# Editing a minibinder against a Pandoraea HEPN domain protein

A lone phenylalanine sits among the aliphatic and charged side chains of a mostly helical site on the target, a RiboL-PSP-HEPN domain-containing protein from Pandoraea.

Target sequence, possibly one domain of the protein: MDDVDAMTVIHDYLAENKLRARSLDDVLRSKVVSSVSAFDRLLHDVIHTGMVDIYAGQRASTPKYLGETIPIGIVVRLKVAGDSPNDNVFSRTIQNKLRALSFQSPDKVADGLSYIWAENRKWQKIAAVMGEDETYVRATLETIVRRRNSIAHEADMDAEYKFKRSIDLQLTTDFARFIRKLGETIHGLVH

Starting minibinder, 65 residues long: RSLSSMTDEELEELEERAVEEAKRRIREAEESGASEEEKELAVAKLVAFLEKLFMEVFFVRIRRN

Modelled complex:
Amino acid sequence: MDDVDAMTVIHDYLAENKLRARSLDDVLRSKVVSSVSAFDRLLHDVIHTGMVDIYAGQRASTPKYLGETIPIGIVVRLKVAGDSPNDNVFSRTIQNKLRALSFQSPDKVADGLSYIWAENRKWQKIAAVMGEDETYVRATLETIVRRRNSIAHEADMDAEYKFKRSIDLQLTTDFARFIRKLGETIHGLVH
Amino acid sequence: RSLSSMTDEELEELEERAVEEAKRRIREAEESGASEEEKELAVAKLVAFLEKLFMEVFFVRIRRN
């Protein structure tokens, strides 16, 4: 079944039964928020795995990887660490460093991918594989992230005083499909 | 049944059924004598469940590509 058709049926049913507007739109809002969160998590996973592979000698290093720093205390722990799956010092160190970063805006995505991918024209390569114009791809990602940010702000407001922007079923579906395609493209290029 | 064993078509159907079930439960909460706070909590739990499901399906489908 087509995702667009399923979302249309759900939206029409809720509107016909006069459910409260916030309940109806919250399903659509969850799709946008989830799509951006999944993309950010995918980028974290891909970059983390790639850096661990570089450390293990299984992937070519990059200038950005080689320029990264770690505290002297971690260097000491690396010298005494075993290869236990639960005690991988390097992997946990990188995970903690990356946790402070977000990979959502086009510049942040490209910067993060530079740890594991030396390509100088990253967005051009990504857009080419997607079959899309580079300017369109970057602008669309920025628009989706801005919409997610506004949804998060609206969710923090008191229900009595909040004015939530309406959310369009077609646009929500298009955003989710774009984010999925973008994630697939990046994963395929750097995995 | 594991999500990883489901086809893309089965995953789309699962997401559809999950949304339909959320709609049903929201309707039931509206028709109950529950307080506004109890109804809001029920909706929040359903949305949180859907967000988790969408996340899991996203990664299952990414790994197949």

That phenylalanine is target Phe39. All structures and binding outcomes here are computed, and none comes from an experiment. Each mutant carries edits to the baseline, the best binder so far.

## 1. Ile26Ser/Phe54Gln/Arg61Tyr

What happens when hydrophobic residues in both binder helices turn polar and an arginine becomes tyrosine?

Result: The mutant ranks worse than the starting design, which remains the baseline. Neither can be placed reliably on the target, so contacts cannot explain the difference.

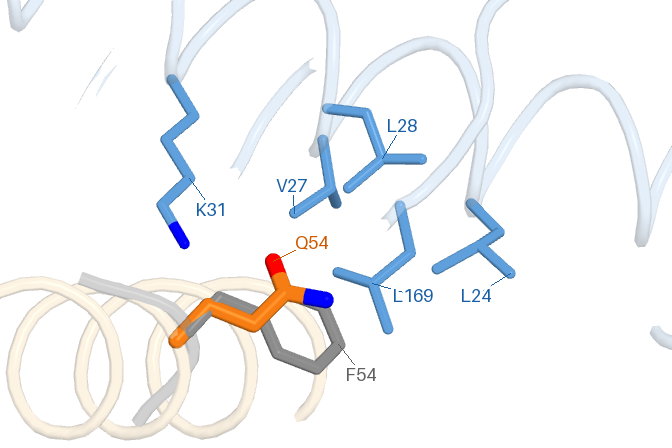
Phe54Gln near target Leu24, Val27, Leu28 and Lys31, with the old binder overlaid on the new pose, the old side chain gray, the new one orange and target residues blue. The close-ups each come from a single predicted structure, whose polar contacts are dashed; the text follows the consensus of the predictions, so the two can differ.

## 2. Leu46Asn

Does a polar amide in place of a leucine in the second helix matter?

Result: The edit is predicted to be harmless, but brings no gain and is not kept. The binding position is uncertain with either residue.

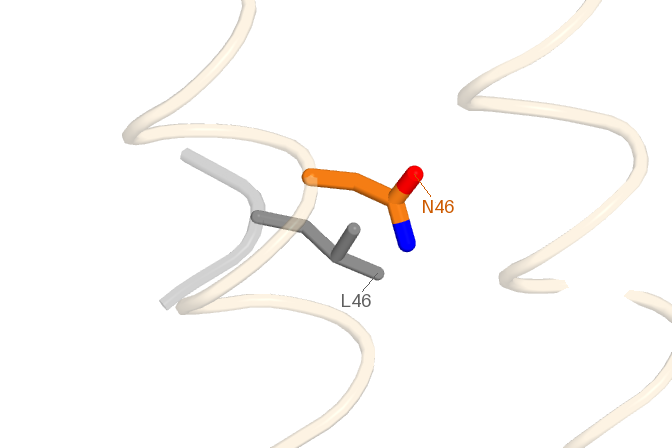
Leu46Asn, with no target residue near enough to draw.

## 3. Ile26Gln/Met55Gln/Phe58Val

How does the binder fare when glutamines and a valine replace three sizable hydrophobic residues?

Result: The calculation disfavors this mutant, and it is dropped. Losing nonpolar surface may hurt, but there is no dependable model of the complex to show where.

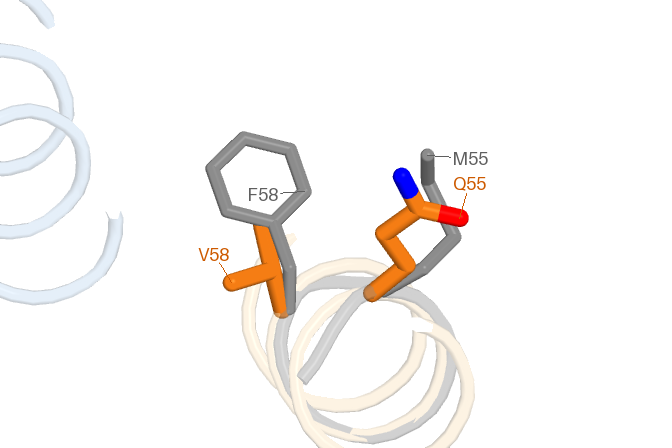
Phe58Val and Met55Gln, with the old binder overlaid on the new pose and no target residue in range.

## 4. Arg61Val

What follows when an arginine late in the second helix becomes valine?

Result: The mutant is expected to be a stronger binder and becomes the baseline. A well-defined complex emerges, with binder Val61 against target Arg180 and Glu184. Valine can rest on their nonpolar stems, whereas the old arginine may have been too long or repelled by Arg180.

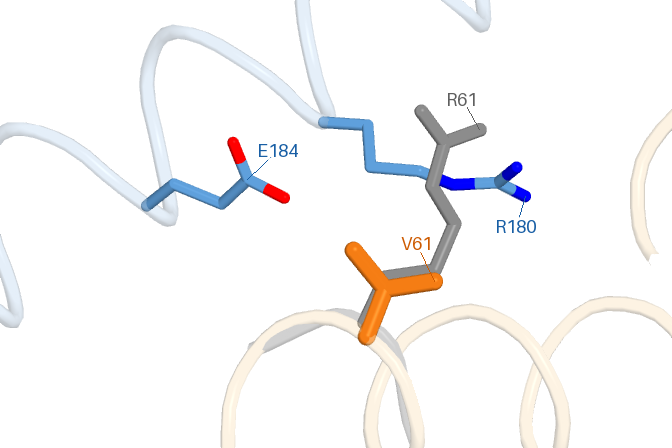
Arg61Val beside target Arg180 and Glu184, with the old binder overlaid on the new pose.

## 5. Phe59Asp

Can aspartate stand in for a phenylalanine on the second helix?

Result: The edit is predicted to destabilize the complex and is discarded. Binder Phe59 lies against target Arg41 and Leu42, and with aspartate the binder has no reliable placement. A possible attraction to Arg41 apparently cannot replace the ring's broad nonpolar surface.

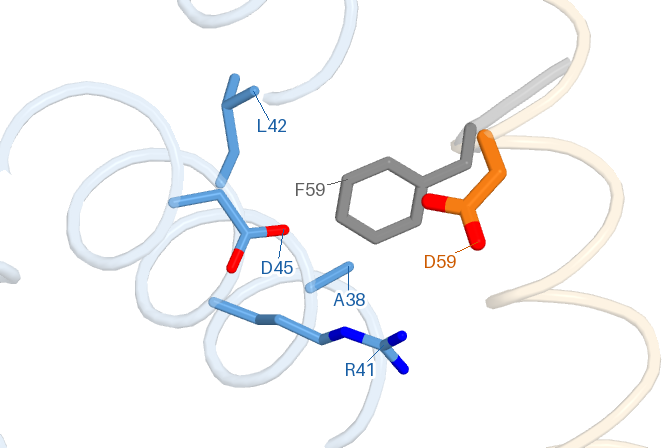
Phe59Asp laid onto the earlier pose, near target Ala38, Arg41, Leu42 and Asp45.

## 6. Glu51Met

What does methionine do in place of a glutamate midway along the second helix?

Result: The mutant ranks better, and Met51 is carried forward. Binder Glu51 touches target Ser30, while methionine also reaches Tyr13, Asn17 and Leu19. A flexible, uncharged chain probably suits this partly hydrophobic patch. The binder also shifts: its Val43 and Val47 meet target Arg22 and Ala21, respectively, and its Ala22 leaves target Val27.

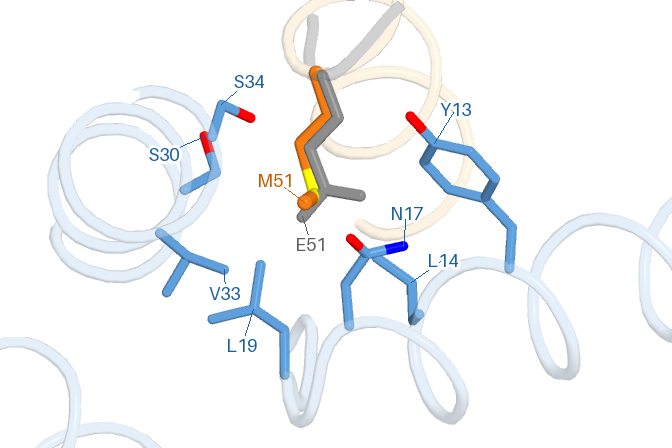
Glu51Met among target Tyr13, Leu14, Asn17, Leu19 and Ser30.

## 7. Ile62Val

Does trimming one carbon near the binder's C-terminus make a difference?

Result: The edit is predicted to be helpful and joins the baseline. Both side chains nestle against target Leu42, Gly183, Glu184 and His187, so the contacts do not explain the gain. Valine may simply fit more easily.

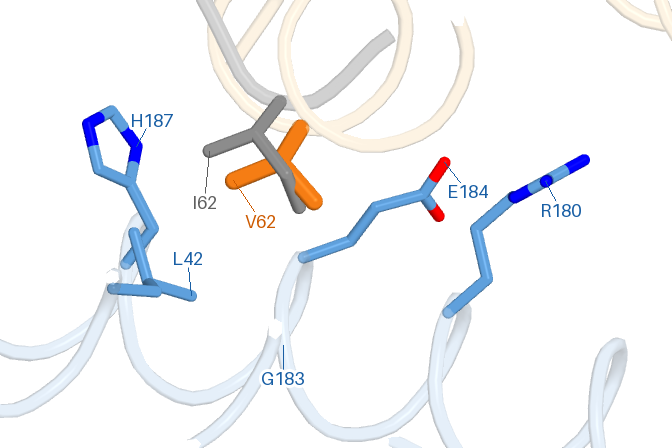
Ile62Val with target Leu42, Gly183, Glu184 and His187.

## 8. Phe58Val

What is the effect of valine at position 58 on its own?

Result: This mutant is expected to be a far weaker binder, so Phe58 stays. Its ring reaches from the second helix to target Ala38, Phe39, Leu42, Ile179 and Arg180, bridging distant stretches of the target chain. With valine, no convincing complex is found. Hydrophobicity alone seems insufficient without the ring's size.

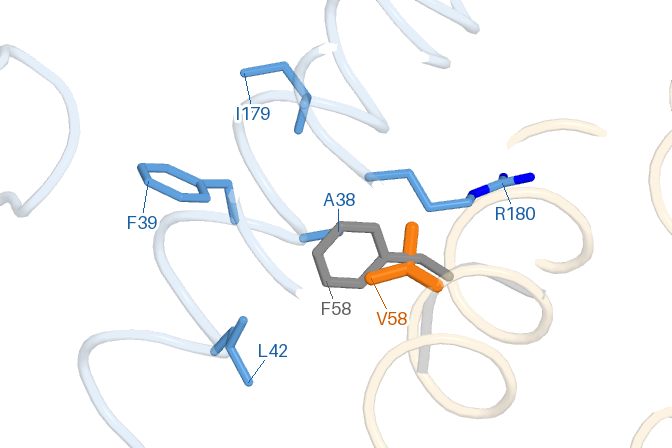
Phe58Val laid onto the earlier pose, amid target Ala38, Phe39, Leu42, Ile179 and Arg180.

## 9. Val47Met/Phe54Thr

What if one side chain on the second helix lengthens while another becomes small and polar?

Result: The pair is favored by the calculation, and both edits are kept. Binder Val47 only grazes target Asp26 and Ser30, whereas methionine spreads across Leu14, Leu19, Arg20, Ala21, Asp26 and Val27. Binder Phe54 lies on the polar target residues Ser30, Lys31 and Ser34; threonine keeps the Ser34 contact and hydrogen-bonds to Lys31. Binder Val19 and Leu50 lose touch with target Val27. Either edit could account for the gain.

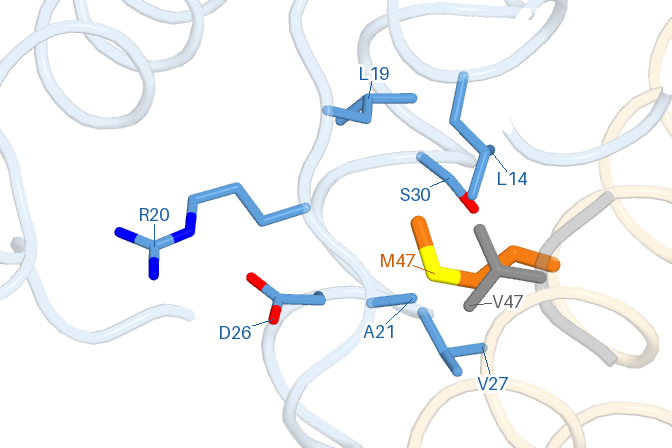
Val47Met with target Leu14, Leu19, Arg20, Ala21, Asp26 and Val27.

## 10. Glu15Trp/Val43Gln/Ala44Tyr

How does the interface respond to two aromatics and a glutamine?

Result: The mutant ranks far worse and is set aside. In the first helix, binder Glu15 forms salt bridges with target Lys31 and Arg180, which tryptophan trades for packing against Val27 and Lys31. Binder residue 43 moves from target Ala21 to Arg20 and Ser23, and Tyr44 finds no lasting partner. The binder shifts, and its Thr54 loses its hydrogen bond. Lost charge pairing is a plausible cause, though no edit is isolated.

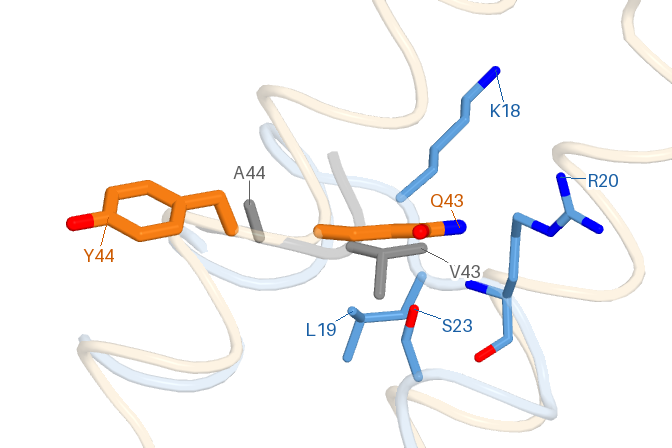
Val43Gln and Ala44Tyr near target Lys18, Leu19, Arg20 and Ser23, with the old binder overlaid on the new pose.

## 11. Ala44Met

What comes of extending an alanine early in the second helix to methionine?

Result: The ranking is about the same, and the baseline stands. Alanine brushes target Ile10, Leu14 and Ala21, while methionine settles against Met7, His11, Leu14 and Ala21. Elsewhere, binder Ala48 gains target Ile10 and binder Met51 loses target Ser34. Added contact need not improve predicted binding.

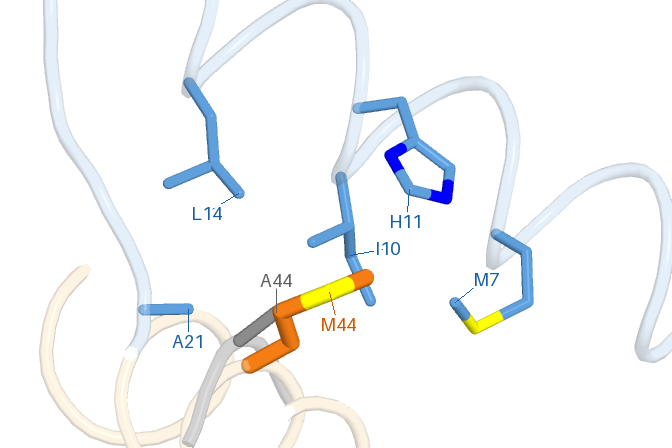
Ala44Met beside target Met7, Ile10, His11, Leu14 and Ala21.

## 12. Glu16Asp/Val19Leu/Val60Ile

Do three conservative edits change the prediction?

Result: Together they are predicted to stabilize the complex, and all are carried forward. Binder Glu16 only skims target Thr173, but aspartate forms a salt bridge with Arg177. Binder Leu19 firms up valine's faint contact with target Leu169. Position 60 has no persistent target contact before or after, so the two edits in the first helix are likelier contributors, though neither is tested alone.

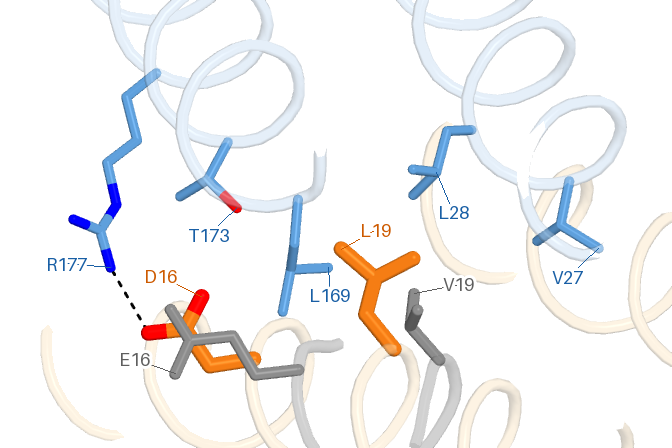
Val19Leu and Glu16Asp with target Val27, Leu28, Leu169, Thr173 and Arg177.

## 13. Glu40His/Phe58Val

What happens when histidine early in the second helix accompanies valine at position 58?

Result: The calculation strongly disfavors the pair, and neither edit is kept. Binder residue 40 exchanges contact with target Arg22 for a hydrogen bond to the Ala21 backbone. Binder Val58 retains target Ala38 and Leu42 but misses Phe39 and Arg180, and binder Phe59 loses Ala38 and Leu42. Given mutant 8, the missing ring is the probable cause.

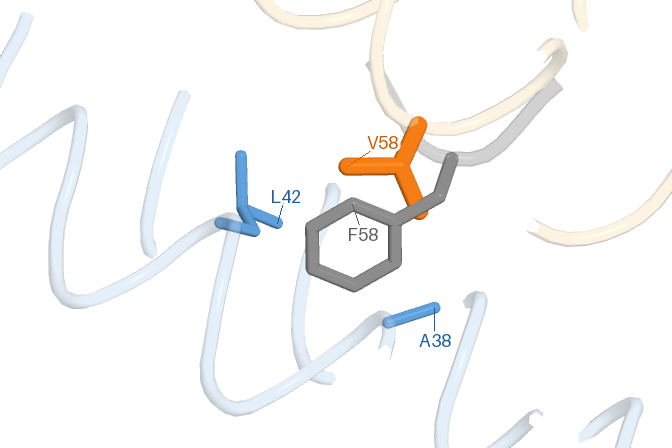
Phe58Val near target Ala38 and Leu42, with the old binder overlaid on the new pose.

## 14. Ser32Ala

Does removing a hydroxyl from the loop between the binder's helices matter?

Result: The edit is predicted to be neutral and is not adopted. Neither residue keeps contact with the target, which fits the outcome.

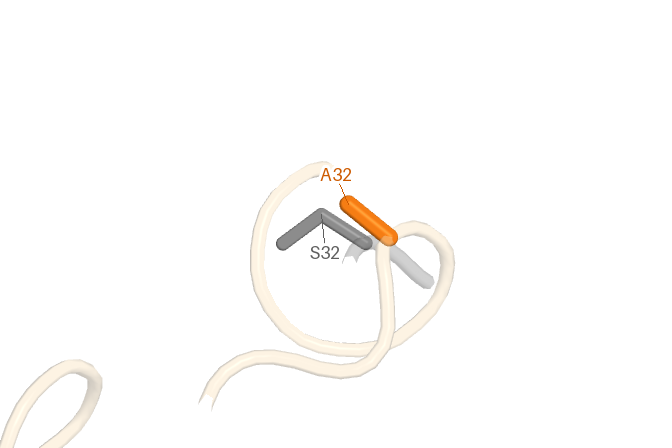
Ser32Ala, with no target residue close enough to show.

## 15. Thr54Trp

How does tryptophan compare with the threonine facing target Lys31?

Result: The two rank about equally, and Thr54 stays. Tryptophan leans on target Lys31 but gives up the hydrogen bond and the Ser34 contact. Salt bridges from binder Glu15 to target Lys31 and from binder Asp16 to target Arg177 also disappear. New packing may compensate, as binder Lys45 meets target Ile10 and binder Met51 meets target Leu19 and Ser30.

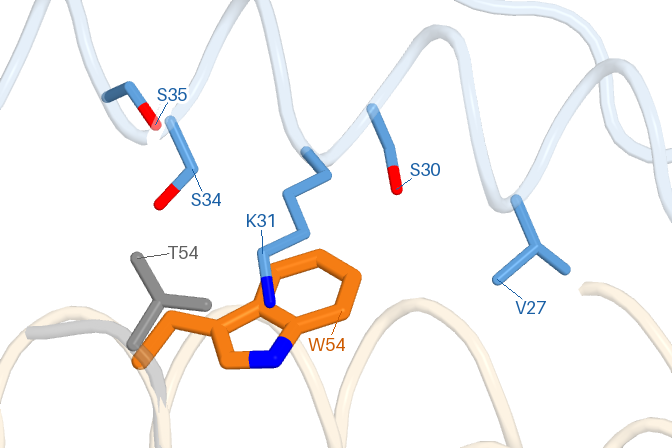
Thr54Trp with target Val27, Ser30, Lys31, Ser34 and Ser35.

## 16. Ala44Met

Does methionine at position 44 behave differently on the current baseline?

Result: Again it is predicted to be harmless, and again it is left out. It replaces alanine's glancing contacts with packing against target Met7 and Leu14, but binder Leu41 loses Met7, so the changes may cancel.

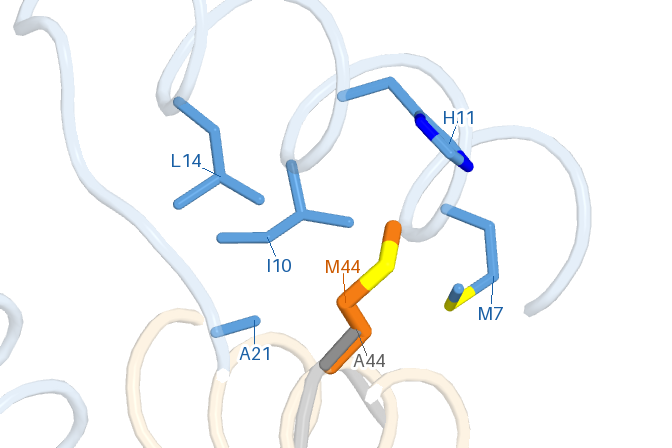
Ala44Met near target Met7, Ile10, His11, Leu14 and Ala21.

## 17. Phe58His

Can a different aromatic ring serve at position 58?

Result: Histidine is predicted to be very harmful and is rejected. It touches target Ala38 and hydrogen-bonds to its backbone, but loses Phe39, Leu42 and Arg180. The backbone hydrogen bond from binder Val62 to target His187 also goes. A smaller, polar ring appears ill suited to this largely hydrophobic patch.

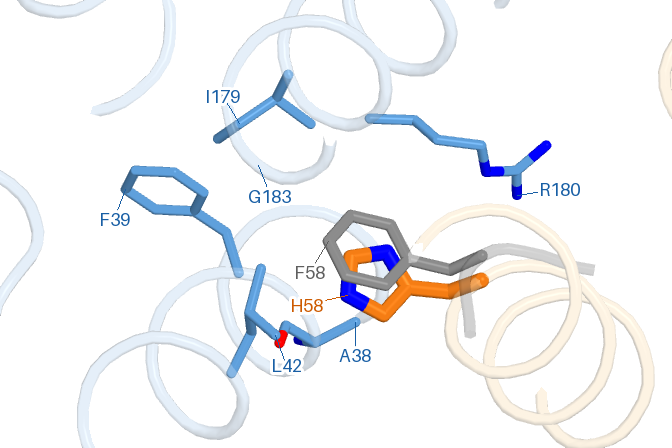
Phe58His amid target Ala38, Phe39, Leu42, Ile179 and Arg180.

## 18. Ala44Leu/Met47Tyr/Val61Arg

What follows when three side chains along the second helix grow larger?

Result: A much weaker binder is expected, and the baseline is unchanged. The mutant cannot be docked with confidence, whereas baseline Met47 lies among target Leu14, Ala21 and Val27, and baseline Val61 rests on target Arg180. Restoring Arg61 reverses the gain of mutant 4, and a rigid Tyr47 may crowd its patch, but the effects cannot be separated.

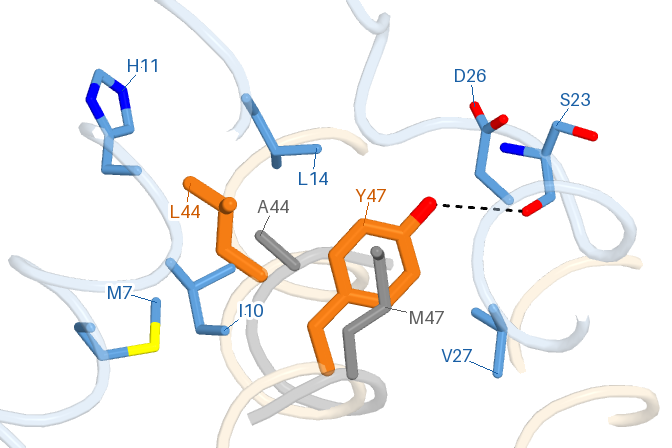
Met47Tyr and Ala44Leu with target Met7, Ile10, Leu14, Asp26 and Val27.

## What this target wants from a binder

The best design is mutant 12, which carries Glu16Asp/Val19Leu/Val47Met/Glu51Met/Phe54Thr/Val60Ile/Arg61Val/Ile62Val. It ranks far better than the start, and its interface is predicted with confidence.

Final sequence: RSLSSMTDEELEELEDRALEEAKRRIREAEESGASEEEKELAVAKLMAFLMKLTMEVFFIVVRRN

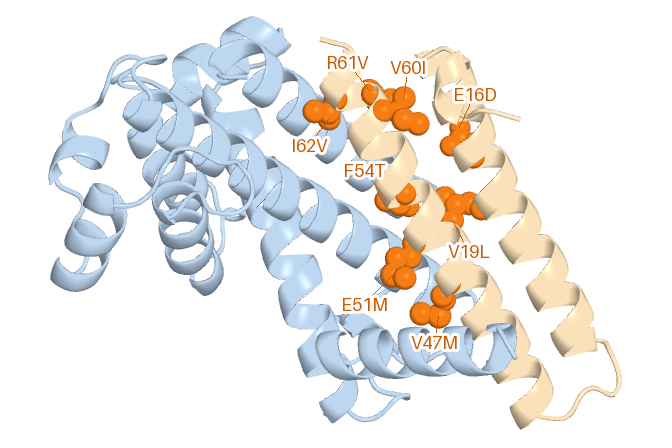
The final complex, with the target pale blue, the binder pale orange and side chains that differ from the start as orange spheres.

The predictions favor a largely hydrophobic face on the binder's second helix. Its clearest requirement is Phe58, set against target Ala38, Phe39, Leu42 and Arg180, with binder Phe59 alongside. Valine is preferred at binder positions 61 and 62, near target Arg180 and His187. Flexible, nonpolar methionine suits position 51, beside target Tyr13, and probably position 47, beside target Leu14 and Val27, although Met47 is only introduced together with Thr54.

On the first helix, acidic Glu12, Glu15 and Asp16 complement the basic patch of target Lys31, Arg177 and Arg180, while binder Leu19 covers target Leu169. Some polar contacts seem exchangeable for packing, since threonine and tryptophan rank alike at position 54. Methionine at 44 and alanine at 32 offer no predicted gain.

The calculations argue against a smaller or polar side chain at 58, an acid at 51 or 59, and arginine at 61. Above all, they favor keeping the binder's phenylalanine pair against the target helix that bears Phe39.